Designing a minibinder for a MarR family regulator

The target was a DNA-binding MarR family transcriptional regulator from Actinomycetes.

Target sequence: MSEPPPEPPATGAGGTPDPLAVAMRELLTLTALARTVMARRLGMSVHDLEAVEHVMLSPEPVGPADLSRLLGVSTAAATQSVHRLQAAGHMEREPHPVDGRRKVLRVTSSGADHVVAELRPLLRLTAAAADGLDERDRRAVARYLGGINDAYRTFLGDGPAEPPT

Starting binder sequence: DDDDDDDDEGLTPSERRRRRLRREIDALAQLLKTLEAQMMAYAARRIKRAVAEGDPEKAERLRRRAKRRVREFKRRFGKQIREAERELAAV

The two are predicted to dock like this:
């Protein structure tokens, strides 16, 4: 049995930049900026916006201590984030469904609607980006992005497992 | 027949607004599907972990909670889609 052939080197190694790597780098930069802009329009910090997303999407009840792990910040910082989000009407505390001494977080319907409304313009603009791609090109892009997602999951220590804290 | 082209068809302002709103509705529907898939993937990984840890009660709680949260999210997101559909109908 022979070894599989080595993977070809990524375009742009050694000299000229790989156009895919350049585009991905710029996308990540623009995504970070867009997140900052959206958070500002929502009256939130970027960490506050991330907290809302974690609470909305998590399959498990999320408490303030869980947010500290999920955001990678101190427990004091996570608590302040919750206080800001509560004051803004985007989040509430409620008793944990199993251990009533613990508090868990819930995004209010107003908070969720507000976030979605700020996303709509970006969704419209990005949806148009695929208009010129045929089915074959769409599959190739999806394959590449899937590979990038897997690389990020591996870097974060979970492969296709749970998203990071 | 192929209405994906932008300004090449000589659309009126009303027709351009209709096309834009239709694209927005499609984008919202696709985002809903994407977020639903993300929520279910998170849940599936956590459920597998709970089973591997020998905690079937936790696995079942995660399954029920994931299904409930997805239904609630779809209901809420459906309001956004219906609002966009009403805007389209008014054009």

Every complex described here was computed, and every binding outcome is a prediction from those structures, not a measurement.

Mutant 1. The first mutant had aspartate in place of Arg46, in the binder's first helix, and serine in place of Gln80, in its second. The starting design, which served as the incumbent, could not be placed reliably on the target, so neither old residue had an identifiable partner. The modelled interaction got weaker. The mutant's position was also uncertain, leaving no contacts to explain the decline.

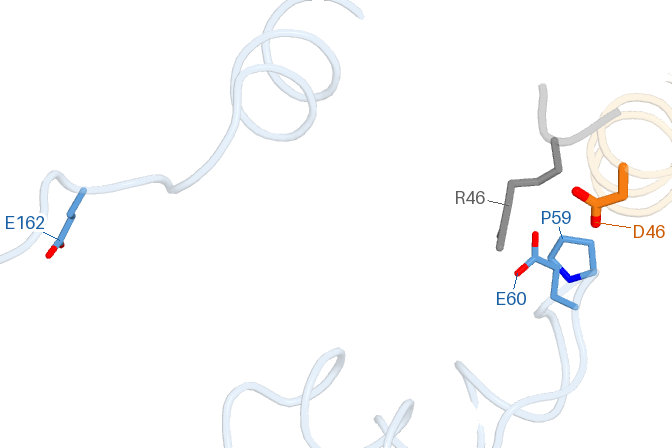
Aspartate in place of binder Arg46, with target Pro59, Glu60 and Glu162; close-ups show the old side chain in gray, the new one in orange and target residues in blue. Here and below, any dashes link polar atoms that lie close in one sampled model; only those that persist from model to model count as bonds in the text.

Mutant 2. Valine went in place of Leu62 and tryptophan in place of Glu87, both in the binder's second helix, where no contacts could yet be assigned. The result was a weaker modelled interaction. One substitution shortened a hydrophobic side chain and the other traded a charge for a large ring, but without a dependable complex neither could be blamed.

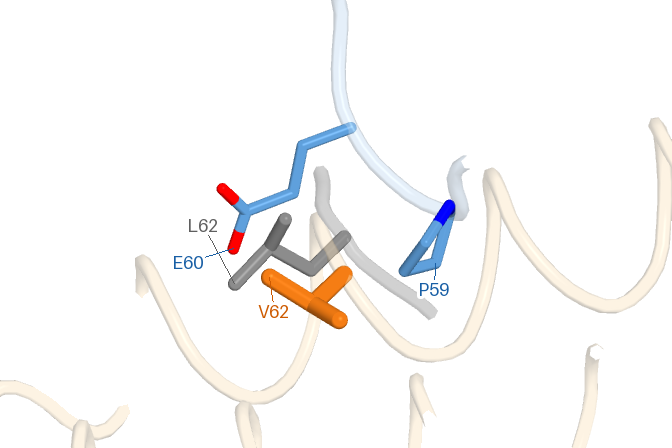
Valine in place of binder Leu62, with target Pro59 and Glu60.

Mutant 3. This mutant carried alanine in place of Arg49, in the first helix, and lysine in place of Phe77, in the second. Neither original residue had a known partner. Again the modelled interaction weakened, and the starting design stayed the incumbent. No trustworthy arrangement emerged to show why.

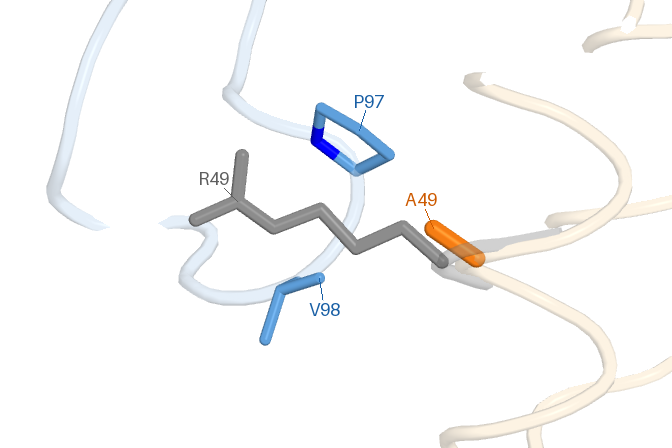
Alanine in place of binder Arg49, with target Pro97 and Val98 and the old binder laid onto the new pose.

Mutant 4. Two second-helix residues with no assignable contacts changed together, with leucine in place of Arg61 and tyrosine in place of Arg65. The modelled interaction became much stronger, and this mutant became the incumbent. The binder now had a well-defined position: Leu61 rested against target Val98, and Tyr65 lay against target Pro59, Glu60, Pro61 and Pro97. These target loops offer largely nonpolar surfaces, which probably suited a leucine and an aromatic ring better than two charged arginines. The gain belonged to the pair, since neither was tried alone.

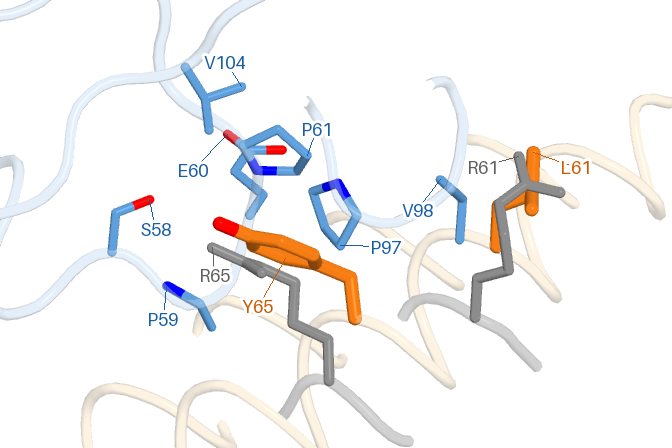
Tyrosine in place of binder Arg65 and leucine in place of Arg61, with the target's Ser58 to Pro61 loop, Pro97, Val98 and Val104.

Mutant 5. Next came tyrosine in place of Arg46, which had formed a salt bridge with target Glu60, and lysine in place of Tyr65, which had lain against the target's prolines. This weakened the modelled interaction. Tyr46 touched target Pro59 and Glu60, but Lys65 only grazed Pro59. The binder shifted, its Tyr42 left target Glu60 for His54 and Leu57, and its Leu35 lost target Leu57. A flexible, charged lysine was probably a poor substitute for a ring against prolines, although the lost salt bridge may also have mattered.

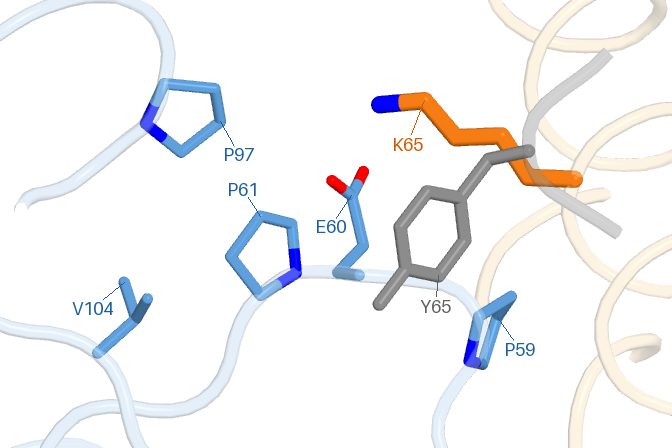
Lysine in place of binder Tyr65, with target Pro59, Glu60, Pro61, Pro97 and Val104.

Mutant 6. The second helix received glutamate in place of Arg68 and proline in place of Glu72. The old residues had only brushed target Pro97 and Arg106, respectively. The modelled interaction came out weaker. Neither new residue kept a stable contact, and although binder Phe73 and Arg76 found new partners, Leu35 lost target Leu57 and Tyr42 lost target Glu60. Proline cannot donate the backbone hydrogen bond that a helix needs, so a local distortion was one plausible cause.

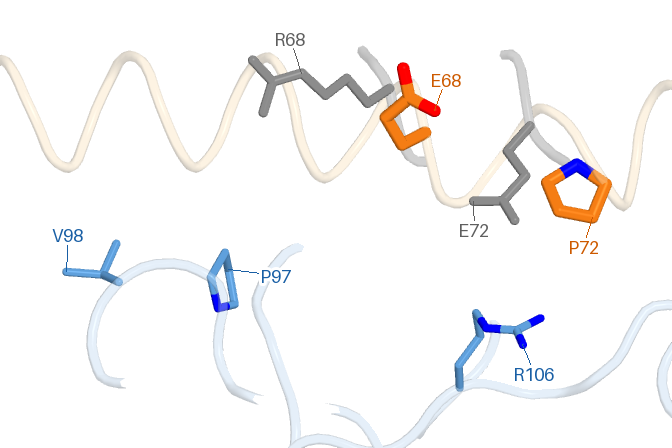
Glutamate in place of binder Arg68 and proline in place of Glu72, with target Pro97, Val98 and Arg106.

Mutant 7. Here the substitutions were isoleucine in place of Tyr65 and glutamate in place of Arg69. Tyr65 had covered the target's prolines, while Arg69, one turn along, had touched target Pro59 and hydrogen-bonded to the backbone of Val55 and Ser58. The modelled interaction got far weaker, and the binder could no longer be placed with confidence. Arginine can donate hydrogen bonds to backbone carbonyls, which glutamate ordinarily cannot, and isoleucine lacks tyrosine's broad face. Either loss could have unseated the helix.

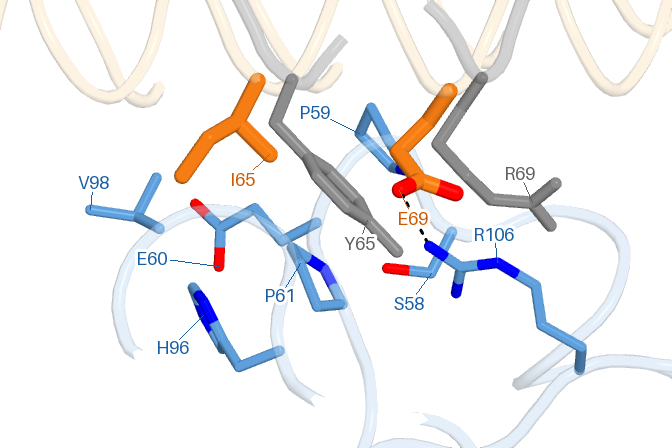
Glutamate in place of binder Arg69 and isoleucine in place of Tyr65, with target residues including Ser58 to Pro61, His96 and Val98.

Mutant 8. In the first helix, glutamine went in place of Glu24, the salt-bridge partner of target Arg120, and histidine in place of Lys48, which had no lasting target contact. A weaker modelled interaction followed. Gln24 made only a glancing contact with Arg120, His48 stayed off the interface, and binder Tyr42 no longer lay against target Glu60. Because glutamine is nearly glutamate's shape but neutral, the likeliest cause was a lost charge pair with nothing gained in return.

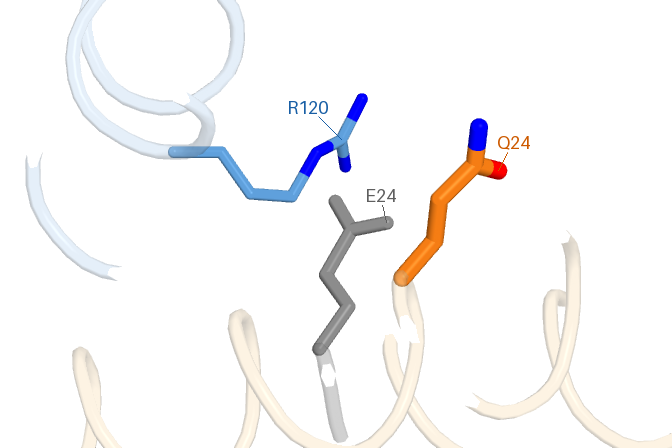
Glutamine in place of binder Glu24, with target Arg120.

Mutant 9. This mutant had glycine in place of Leu28, which had leaned on target Arg120, and tyrosine in place of Met39, which had touched target Leu57 and Pro59. The modelled interaction weakened sharply. Gly28 made no lasting contact, and Tyr39 kept only Leu57. The binder moved, and its Leu35 and Tyr42 lost their hold on target Leu57 and Glu60. Glycine removed a nonpolar side chain and tends to destabilize helices, while the ring may have been too bulky beside the loop; the two effects could not be separated.

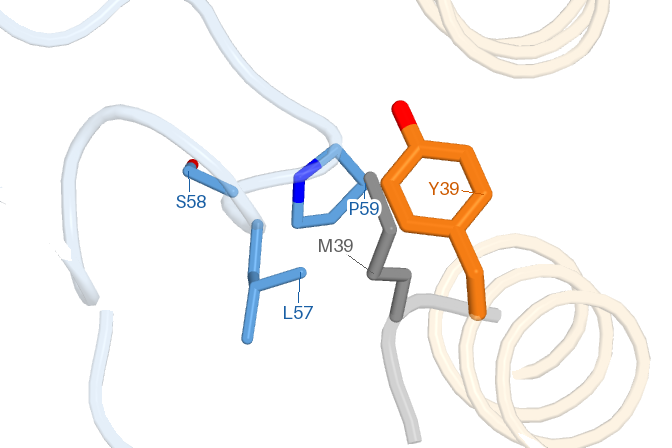
Tyrosine in place of binder Met39, with target Leu57, Ser58 and Pro59.

Mutant 10. Aspartate was put in place of Arg46 and glutamate in place of Tyr65. Both old residues had contacted target Glu60, the arginine through a salt bridge and the tyrosine alongside the neighboring prolines. The modelled interaction was much weaker, with no reliable placement of the binder. Two new negative charges near Glu60 would be expected to repel it, and the ring at position 65 was gone as well.

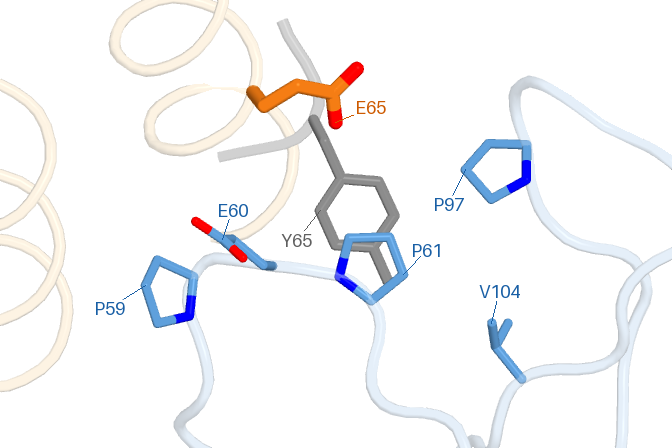
Glutamate in place of binder Tyr65, with target Pro59, Glu60, Pro61, Pro97 and Val104.

Mutant 11. The substitutions were tyrosine in place of Glu24, which had paired with target Arg120, and lysine in place of Glu72, which had lightly touched target Arg106. The modelled interaction lost strength. Tyr24 lay against Arg120 without a salt bridge, Lys72 had no stable partner, and binder Tyr42 again drew back from target Glu60. The ring perhaps gained too little to repay the charge pair, and a lysine near Arg106 may have added repulsion.

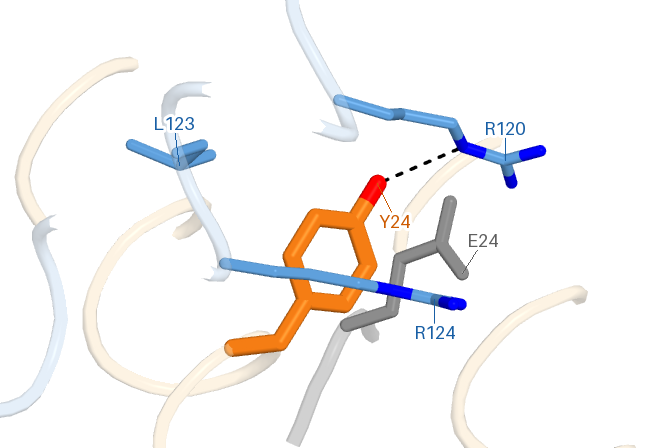
Tyrosine in place of binder Glu24, with target Arg120, Leu123 and Arg124.

Mutant 12. Isoleucine went in place of Met39, which had rested on target Leu57 and Pro59, and tyrosine in place of Glu72, which had just reached target Arg106. The pair gave a weaker modelled interaction. Tyr72 hydrogen-bonded to the backbone of target Val107 and Thr108 and touched Ala112, but Ile39 only skimmed Pro59. Binder Ala43, Arg69 and Phe73 lost contacts with target Pro59, Val55 and Leu57, respectively. New contacts elsewhere apparently did not offset the looser grip around this loop, which may need a longer, unbranched side chain at position 39.

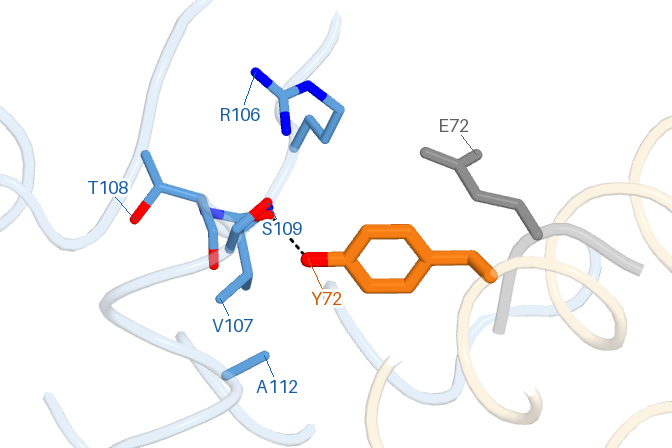
Tyrosine in place of binder Glu72, with target Arg106, Val107, Thr108, Ser109 and Ala112.

Mutant 13. This mutant combined tryptophan in place of Glu24, the partner of target Arg120, with methionine in place of Arg64, which had no regular target contact. The modelled interaction was essentially unchanged, and mutant 4 remained the incumbent. Trp24 spread over target Leu123, Arg124 and Ala127, while Met64 stayed clear of the target. Target Arg120 lost binder Leu28 but gained a hydrogen bond from Gln80. The large ring's new contacts may have roughly repaid the salt bridge, as the smaller tyrosine had apparently failed to do.

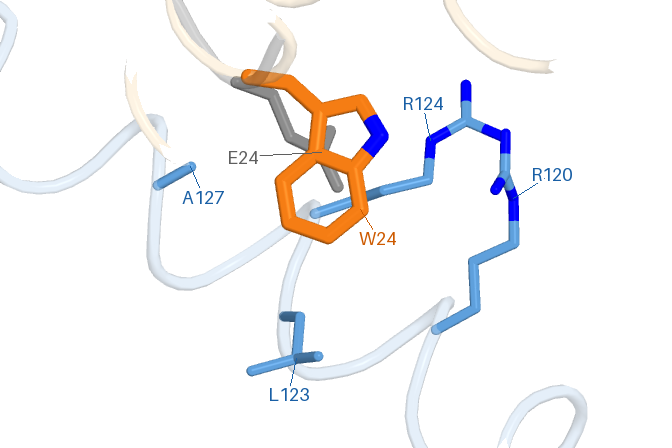
Tryptophan in place of binder Glu24, with target Arg120, Leu123, Arg124 and Ala127 and the old binder laid onto the new pose.

Mutant 14. The first helix received lysine in place of Leu31, which had nestled against target Leu123, and arginine in place of Ala43, which had sat against target Pro59. The modelled interaction became far weaker, and the complex lost its well-defined arrangement. Both substitutions put long, charged side chains at nonpolar contacts, so the cost of burying charge was a likely cause, perhaps with crowding where alanine had been.

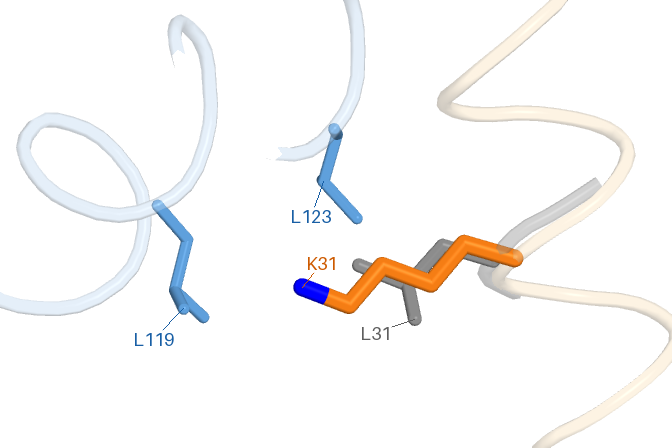
Lysine in place of binder Leu31, with target Leu119 and Leu123 and the mutant laid onto the earlier design's pose.

Mutant 15. Aspartate went in place of Glu24, which had bridged to target Arg120, and glutamine in place of Met39, which had touched target Leu57 and Pro59. The modelled interaction grew much stronger, making this mutant the incumbent. Asp24 formed salt bridges with both target Arg120 and Arg124, and Gln39 stayed against Pro59 while hydrogen-bonding to its backbone. Binder Arg20 and Arg23 also reached target Arg124, and Lys58 reached Val98, although Ala43 and Tyr65 left Pro59 and Arg46 lost its salt bridge to Glu60. The shorter acid seemed better placed between the arginines, and glutamine kept roughly methionine's reach while adding a polar tip. Their separate shares of the gain were unknown.

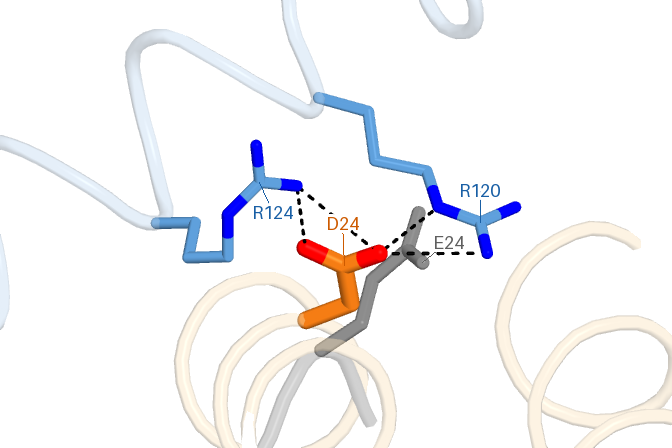
Aspartate in place of binder Glu24, with target Arg120 and Arg124.

Mutant 16. Arginine went in place of Gln38, which had grazed target Pro59, and methionine in place of Arg76. That arginine had touched target Ala112 and hydrogen-bonded to the backbone of Val107, but lay near the like-charged Arg106. The modelled interaction strengthened, and both substitutions were kept. Arg38 hydrogen-bonded to the backbone of target Leu57, Met76 settled against target Met56 and Ala112, and binder Phe73 gained contact with Leu57. Relief of repulsion, a better nonpolar fit and the new hydrogen bond may all have helped, even though binder Arg20 now sat close to the positive charge of target Arg124.

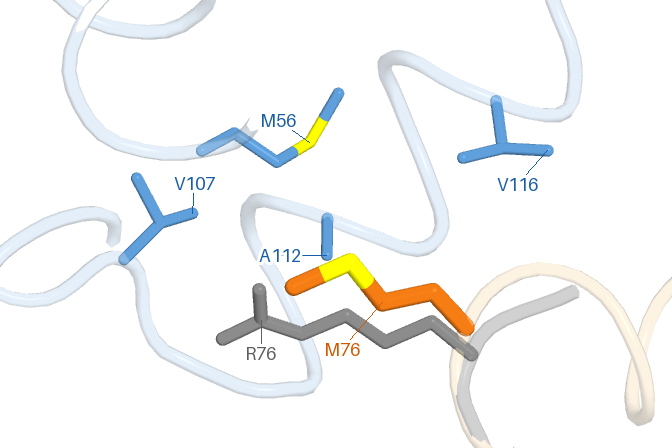
Methionine in place of binder Arg76, with target Met56, Val107, Ala112 and Val116.

Mutant 16 was the best design overall, with a confidently placed complex and a far stronger modelled interaction than the start. It carried Asp24, Arg38, Gln39, Leu61, Tyr65 and Met76.

Final binder sequence: DDDDDDDDEGLTPSERRRRRLRRDIDALAQLLKTLEARQMAYAARRIKRAVAEGDPEKAELLRRYAKRRVREFKRMFGKQIREAERELAAV

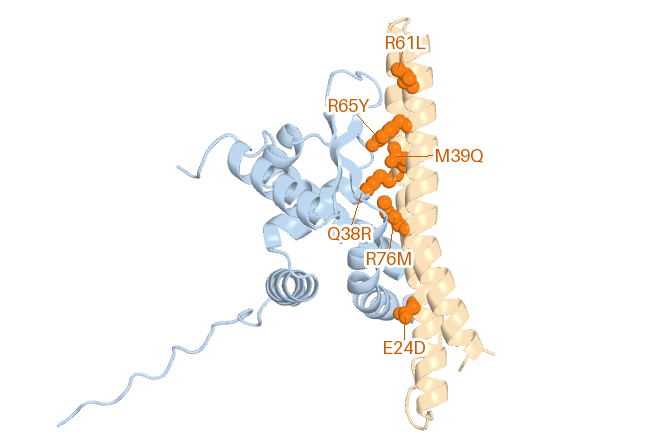
The final complex, with the target in pale blue, the binder in pale orange and side chains that differ from the start as orange spheres.

For this target, the predictions favored an aromatic ring at binder position 65 against target Pro61 and Pro97, with leucines at 61 and 62 against Val98. Around the target's Met56 to Glu60 stretch, they favored hydrogen-bond donors that reached the backbone (binder Arg38, Gln39 and Arg69), with Tyr42 bonding to Glu60. Binder Leu35, Phe73 and Met76 supplied nonpolar cover for target Leu57, Met56 and Ala112.

Along the target helix bearing Arg120 and Arg124, the predictions favored a short acid at binder position 24, backed by leucines at 28 and 31 against target Arg120 and Leu123. Binder Phe77 against target Val116, and Gln80 and Glu87 paired with Arg120, extended that face in the final model.

The predictions disfavored acids near target Glu60 or at binder position 69, the replacements tried for Tyr65, charge at 31 and 43, tyrosine or isoleucine at 39, and glycine or proline within the contacting helices. Because every mutant changed two residues, each of these preferences was an inference from paired substitutions.